# Minibinder design against IscR

The target was the HTH-type transcriptional regulator IscR from Bacillota.

Target sequence: MHMKTGVEQSVYALVLLNMLPDKAVLPGEAISQQLGTSVTYFQKLLRKLVTADIITSVPGIKGGFRLKKKPEDIRVYDVYLAVEGQQSLYSSNGILVDLLDLEKEESCCLLSDLMEEAESSWKAVLKRETIASLSEEMCGERFKDKVAALEEWINNKMVI

Starting binder: GLSAEDQLATLRAQRQADYQVVNKEYDPEFDRLNEEWERIKREGGSAQQLEAVEAKKRVSYVPDDAEIEAVTAYYAELIYQVEANA

Predicted structure:
Amino acid sequence: MHMKTGVEQSVYALVLLNMLPDKAVLPGEAISQQLGTSVTYFQKLLRKLVTADIITSVPGIKGGFRLKKKPEDIRVYDVYLAVEGQQSLYSSNGILVDLLDLEKEESCCLLSDLMEEAESSWKAVLKRETIASLSEEMCGERFKDKVAALEEWINNKMVI
Amino acid sequence: GLSAEDQLATLRAQRQADYQVVNKEYDPEFDRLNEEWERIKREGGSAQQLEAVEAKKRVSYVPDDAEIEAVTAYYAELIYQVEANA
Repeated sequence: MHMKTGVEQSVYALVLLNMLPDKAVLPGEAISQQLGTSVTYFQKLLRKLVTADIITSVPGIKGGFRLKKKPEDIRVYDVYLAVEGQQSLYSSNGILVDLLDLEKEESCCLLSDLMEEAESSWKAVLKRETIASLSEEMCGERFKDKVAALEEWINNKMVI
Repeated sequence: GLSAEDQLATLRAQRQADYQVVNKEYDPEFDRLNEEWERIKREGGSAQQLEAVEAKKRVSYVPDDAEIEAVTAYYAELIYQVEANA
């Protein structure tokens, strides 16, 4: 089980957008530069987030992005789905059927139930965490000075 | 034909597939170039080296927001008609 870099980049991009005041936007290129990501790759990520209704794109020279959903309504699982799409962690290959020479009506896979439980547990963890909860944790005492510097950067780059 | 529920499910699946096309989600050349960009970044390469790869990626991927809007509008009309007739 592996969360790809694009999901991580998207989550922290959304945390960054959550720091915007109402109606402000951040240009996509500014976000990619701040995250240290490829501008062209990040444009593809942003489009996935737009088509998933997580963010809004404001067109034009003074355009950019902002959250469309409330941060408490954006689960980490929603970001994972937008970026990775629907994924199954396990597909049966019929080994148990072959091992026991099962008839058609006896066909089953003992590992399917186990892997469904594991997958459900993994998804449940991602469904508990939101952009709001991650933002609250980032903005706590631990990173106070670093977040203050980030807020200044946002004020310099945002467009109203 | 199909039930309204089945028609809506079909339309939404088609919409998602069309989004994948206009977003260039299947683009092996872009993916290869992006892996090169990430490798150069990881190895401490110069801004000039990174930009050279970005320039190649821009040739491979040219986004067009109007294509996304066209997909959205096309399926919104079809979905509306199915819902209105259900």

All structures and effects described here came from computational modelling of the interface, with no experimental measurement.

## Contacts along the target's Ser38 to Thr51 stretch

The first step, Glu25Asp, left predicted binding essentially unchanged. Glu25, in the binder's first helix, had rested against target Lys48, which the shorter aspartate only grazed. Binder Ile68 also shifted from target Arg47 to Thr51. The Lys48 contact seemed to matter little, and the starting design remained the template for further changes.

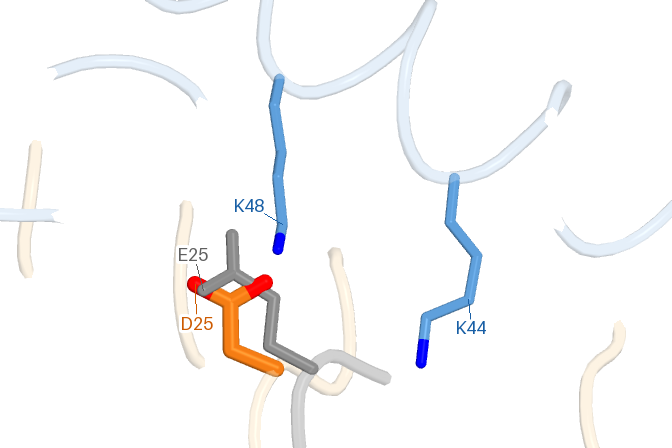
Glu25Asp beside target Lys44 and Lys48, with the old side chain in gray, the new one in orange and target residues in blue. Here and below, any dashes link polar atoms that lie close in one sampled model; the discussion ignores those that don't recur across predictions.

Tyr19Asp/Lys57Arg scored far below the template, and the model could no longer place the binder reliably. Tyr19 had lain against target Thr51, while Lys57, in the second helix, had hydrogen-bonded to target Ser38 and Thr40. Losing the ring or fitting in the bulkier arginine could each have been responsible.

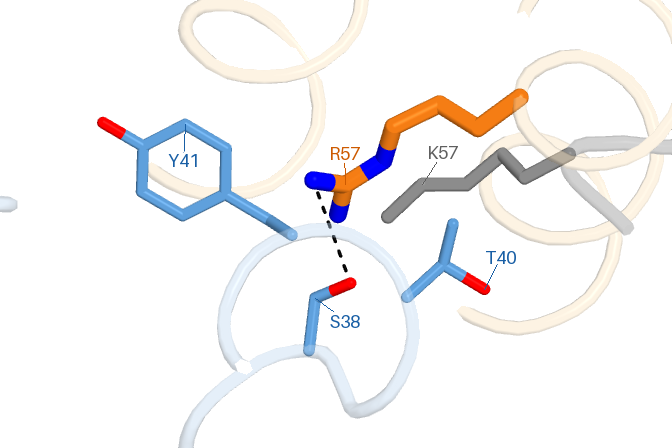
Lys57Arg with target Ser38, Thr40 and Tyr41.

With Glu54Asp, predicted binding was weaker. From the second helix, Glu54 had hydrogen-bonded to target Ser38, Thr40 and the backbone of Val39. Aspartate kept only the bond to Ser38. Since the charge was the same, the loss probably came from its shorter reach.

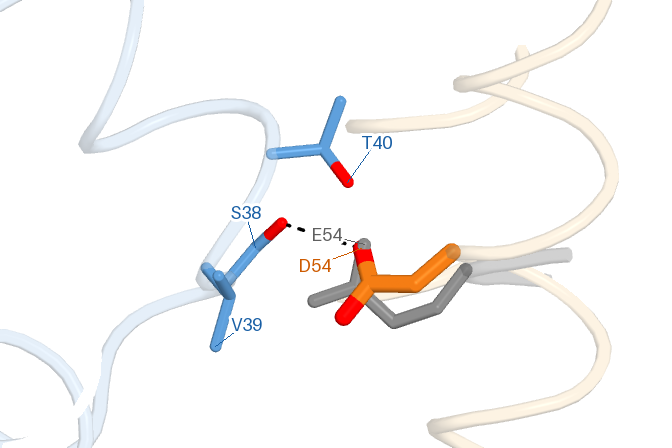
Glu54Asp with target Ser38, Val39 and Thr40.

The predicted effect of Phe30Leu/Lys41Phe was strongly negative, and no dependable binding arrangement emerged. In the first helix, Phe30 had nestled among target Thr40, Tyr41 and Lys44, whereas Lys41 had only skimmed target Gly36. Leucine may have filled the ring's space poorly, but its effect could not be separated from that of the second change.

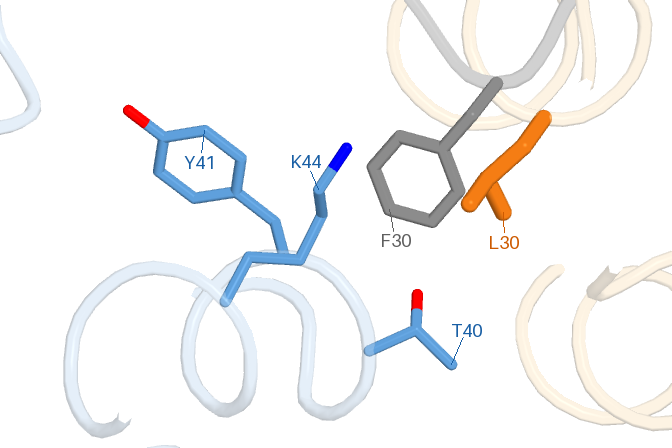
Phe30Leu, overlaid on the template's pose, with target Thr40, Tyr41 and Lys44.

Phe30Trp also scored far below the template. Tryptophan still met target Thr40 and Lys44 but lost Tyr41. Elsewhere, binder Pro63 left target Arg47, binder Ile68 reached target Thr51, and binder Lys41 gained a hydrogen bond to the target's Gly36 backbone. The larger ring apparently fitted badly enough to outweigh these additions.

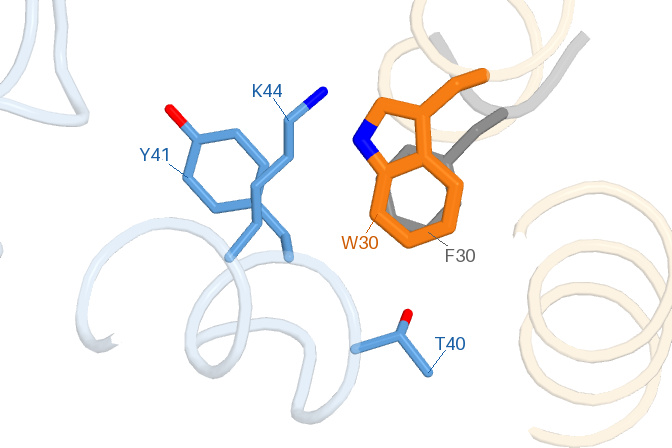
Phe30Trp with target Thr40, Tyr41 and Lys44.

## The target's Gly36 to Ser38 loop and the adjoining helix

Trp37Thr made predicted binding much weaker and left the binder's position uncertain. Trp37, in the first helix, had covered Thr37 and Ser38 of the target loop. A small, branched side chain probably could not replace the broad face of the indole ring.

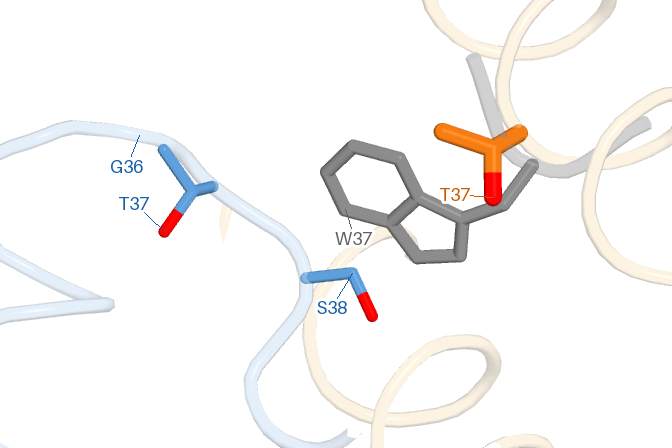
Binder Trp37Thr, overlaid on the template's pose, with target Gly36, Thr37 and Ser38.

Glu54Lys had a large negative predicted effect, with no trustworthy model of the complex. Glutamate had been hydrogen-bonded to target Ser38 through Thr40, at the start of a helix, where exposed backbone NH groups generally favor a negatively charged acceptor. Lysine, a positively charged donor, was probably unsuited to that role.

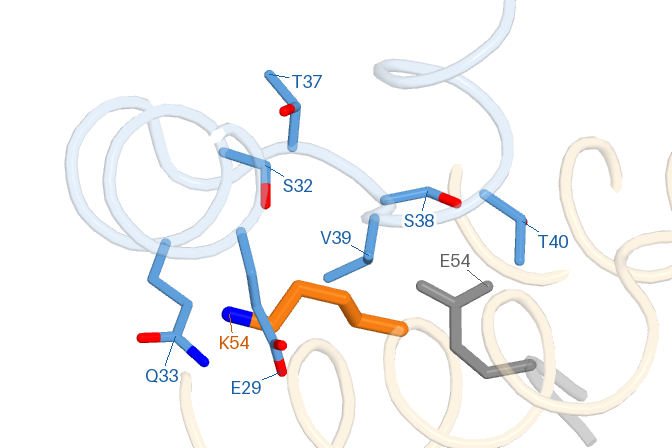
Glu54Lys, overlaid on the template's pose, with target residues including Ser38, Val39 and Thr40.

Asn23Thr/Arg58Gln fell far below the template, and the binder found no well-defined placement. Asn23, in the first helix, had only brushed target Lys44, Arg47 and Thr51, and Arg58, in the second, had been just as loosely associated with target Thr40. Such faint contacts did not explain so large a loss.

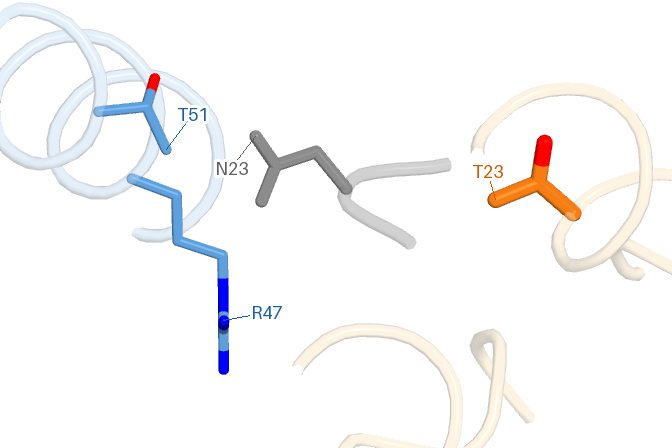
Asn23Thr, overlaid on the template's pose, with target Arg47 and Thr51.

Predicted binding was much weaker for Tyr19Phe/Glu54Ser, again without a reliable complex. Phenylalanine preserved the ring that had met target Thr51, whereas serine lacked the length and charge that glutamate had brought to target Ser38, Val39 and Thr40. The earlier results made position 54 the likelier cause, though a role for the Tyr19 hydroxyl could not be excluded.

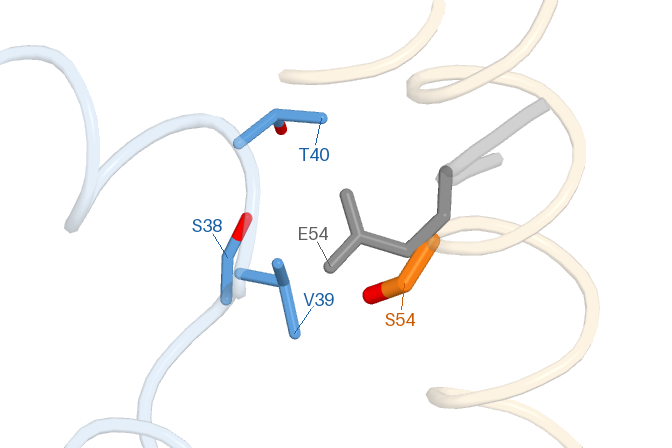
Glu54Ser, overlaid on the template's pose, with target Ser38, Val39 and Thr40.

Arg58Tyr scored far below the template and left the docking unresolved. The arginine's marginal contact with target Thr40 offered little explanation. A rigid ring may have crowded the target helix, or the arginine may have helped to hold the binder's own shape.

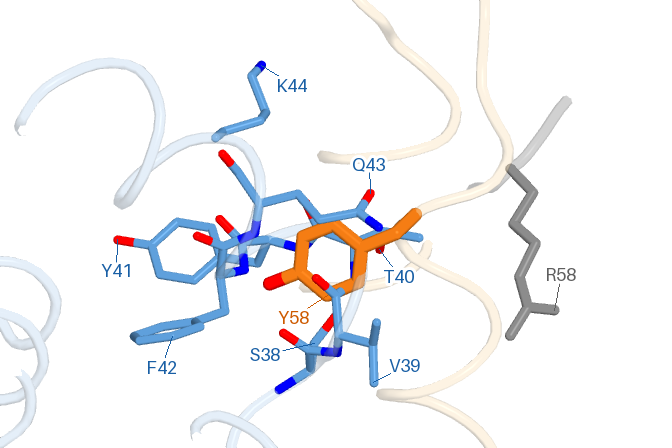
Arg58Tyr, overlaid on the template's pose, with target Ser38 through Lys44.

For Trp37Asn, the predicted effect was strongly negative, and the binder could not be positioned with any certainty. Like threonine before it, asparagine offered far less surface to target Thr37 and Ser38. Together the variants suggested that this polar loop was better served by a large covering ring than by a small hydrogen-bonding group.

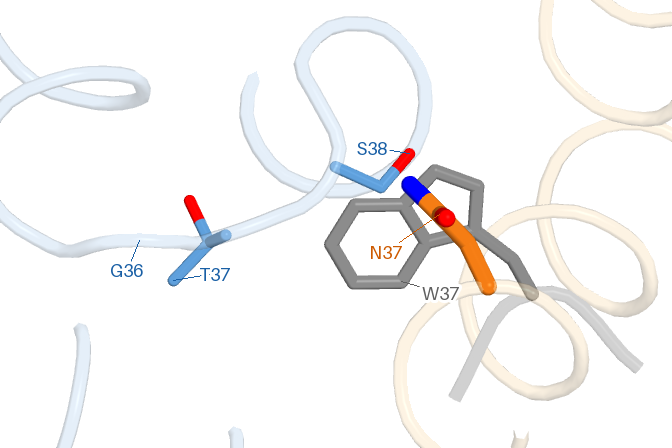
Binder Trp37Asn, overlaid on the template's pose, with target Gly36, Thr37 and Ser38.

## The helix face bearing target Thr40, Lys44 and Arg47

Tyr19Asp/Phe30Gln gave much weaker predicted binding and no credible arrangement of the two chains. Polar side chains replaced both the ring against target Thr51 and the ring among target Thr40, Tyr41 and Lys44. Lost nonpolar packing was a plausible cause, but neither change was tested alone.

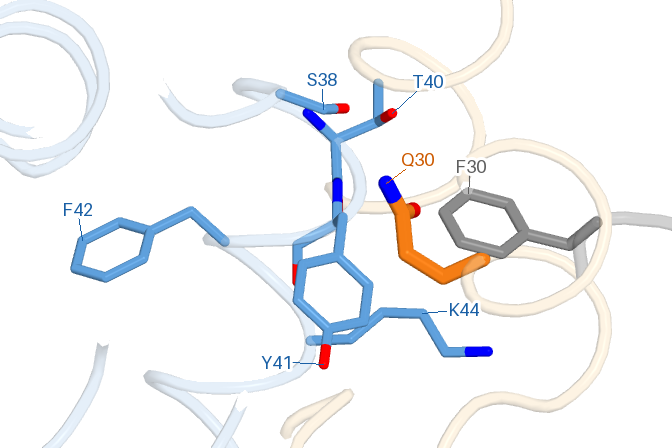
Phe30Gln, overlaid on the template's pose, with target residues including Thr40, Tyr41 and Lys44.

Phe30His scored below the template, though by less than tryptophan had. Histidine stayed against target Tyr41 and Lys44 but lost Thr40, and a new salt bridge from binder Asp27 to target Lys44 did not compensate. With the smaller and larger rings each missing a different part of the site, phenylalanine appeared to be the closest fit.

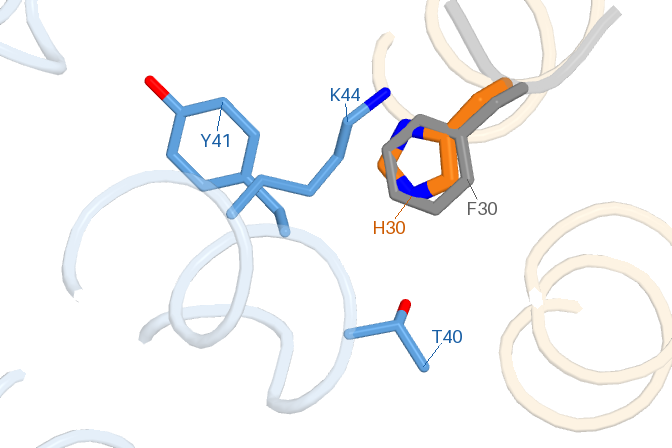
Phe30His with target Thr40, Tyr41 and Lys44.

With Tyr61Phe, predicted binding was stronger, and this design became the template. Tyr61, in the second helix, had leaned on target Lys44 and hydrogen-bonded to Arg47. Phenylalanine gave up that bond and lay against both residues. Target Arg47 now formed hydrogen bonds with binder Asn23 and the backbone of binder Val22, while binder Asp27 made a salt bridge to target Lys44. Removing the hydroxyl may have freed the arginine for better partners.

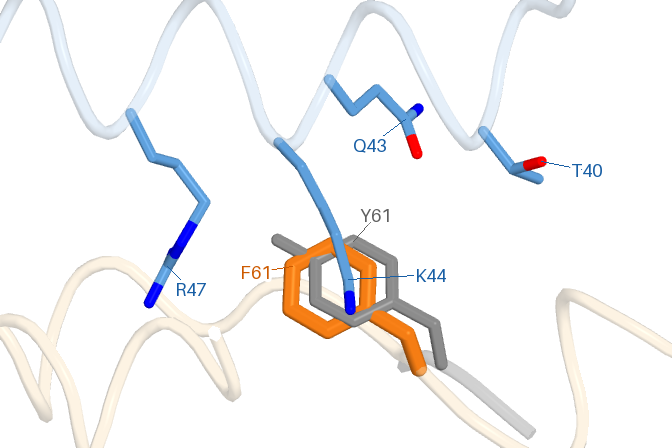
Tyr61Phe with target Thr40, Gln43, Lys44 and Arg47.

Lys57Leu/Phe61Val scored far above that template and replaced it. Leucine kept the packing against target Thr40 without the lysine's hydrogen bonds to Ser38 and Thr40. Valine withdrew from target Lys44 and Arg47 and only grazed Thr40. New salt bridges joined binder Arg15 to target Asp53, and binder Asp27 to target Lys4 and Lys48. Meanwhile, the backbone bonds from binder Val22 and Lys24 to target Arg47 and Lys44 disappeared, as did binder Asn23's packing on Arg47.

Less bulk and less positive charge may have let the binder settle more favorably against this basic face. Neither change was isolated, so the credit belonged to the pair.

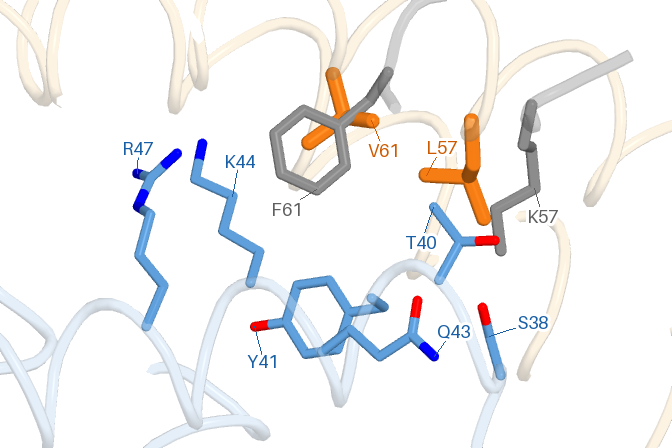
Lys57Leu/Phe61Val with target Ser38, Thr40, Tyr41, Gln43, Lys44 and Arg47.

## Around target Gln9 and Ser38

On the new template, Glu38Thr/Glu54Asn had a strongly negative predicted effect and was not kept. Glu38, in the first helix, had hydrogen-bonded to target Gln9, but threonine came only into light contact with Gln9 and Thr5. Asn54 held target Ser38 and lost the glutamate's bonds to Val39 and Thr40, much as aspartate had.

Binder Asp31, Asn34 and Glu35 gained hydrogen bonds to target Tyr41, Gln9 and the Thr5 backbone, respectively. However, binder Arg15, Asn23 and Asp27 lost their links to target Asp53, Arg47 and Lys4. The shorter side chains seemed to have shifted the whole interface, and either could have contributed.

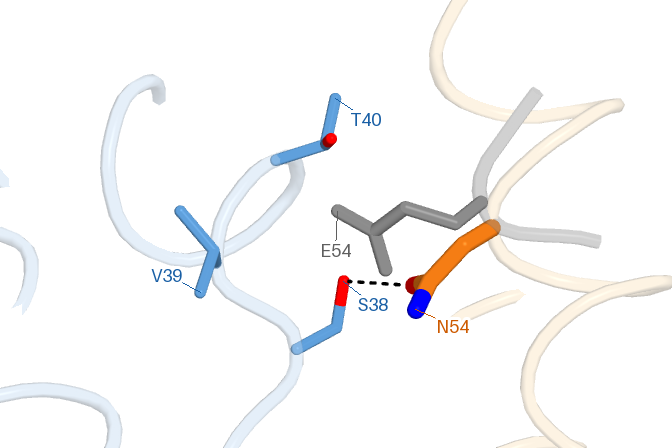
Glu54Asn with target Ser38, Val39 and Thr40.

## The resulting interface

The best design carried Lys57Leu/Tyr61Val relative to the start. It scored far above the starting binder, and its interface was modelled with confidence.

Final binder: GLSAEDQLATLRAQRQADYQVVNKEYDPEFDRLNEEWERIKREGGSAQQLEAVEAKLRVSVVPDDAEIEAVTAYYAELIYQVEANA

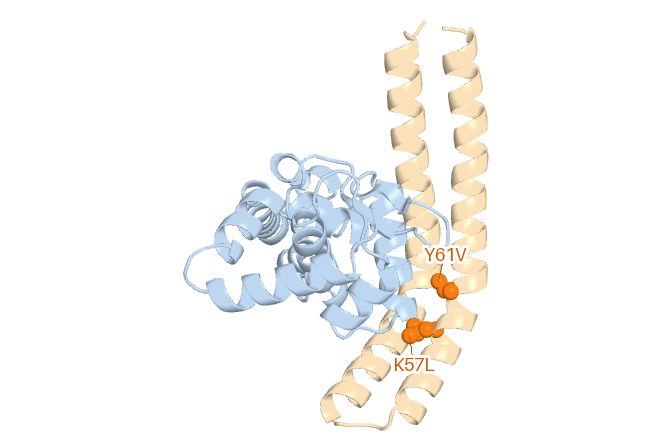
The whole final complex, with the target in pale blue, the binder in pale orange and the side chains that differ from the start as orange spheres.

## What IscR wants from a binder

The predictions favored three binder anchors, each supported by single changes. Glu54 supplied a long, negatively charged acceptor for target Ser38, Val39 and Thr40. Phe30 provided a medium-sized nonpolar ring for target Thr40, Tyr41 and Lys44. Trp37 laid a broad aromatic surface over target Thr37 and Ser38.

Near target Thr40, the models preferred nonpolar leucine at binder position 57 together with compact valine at 61. The original hydrogen bonds from those positions proved dispensable.

Complementary charges surrounded this core in the final model. Binder Asp27, Asp31, Asp64 and Asp65 engaged the basic set of target Lys4, Lys44, Arg47 and Lys48, while binder Arg15 paired with target Asp53. These bridges were not tested directly. Binder Tyr19, Asn23 and Glu38, facing target Thr51, Arg47 and Gln9, were changed only in pairs, so keeping them was prudent but their individual value remained unknown.

The predictions argued against shortening Glu54 or reversing its charge, replacing Phe30 with a larger or more polar ring, putting a small polar residue in place of Trp37, and exchanging Arg58 for tyrosine.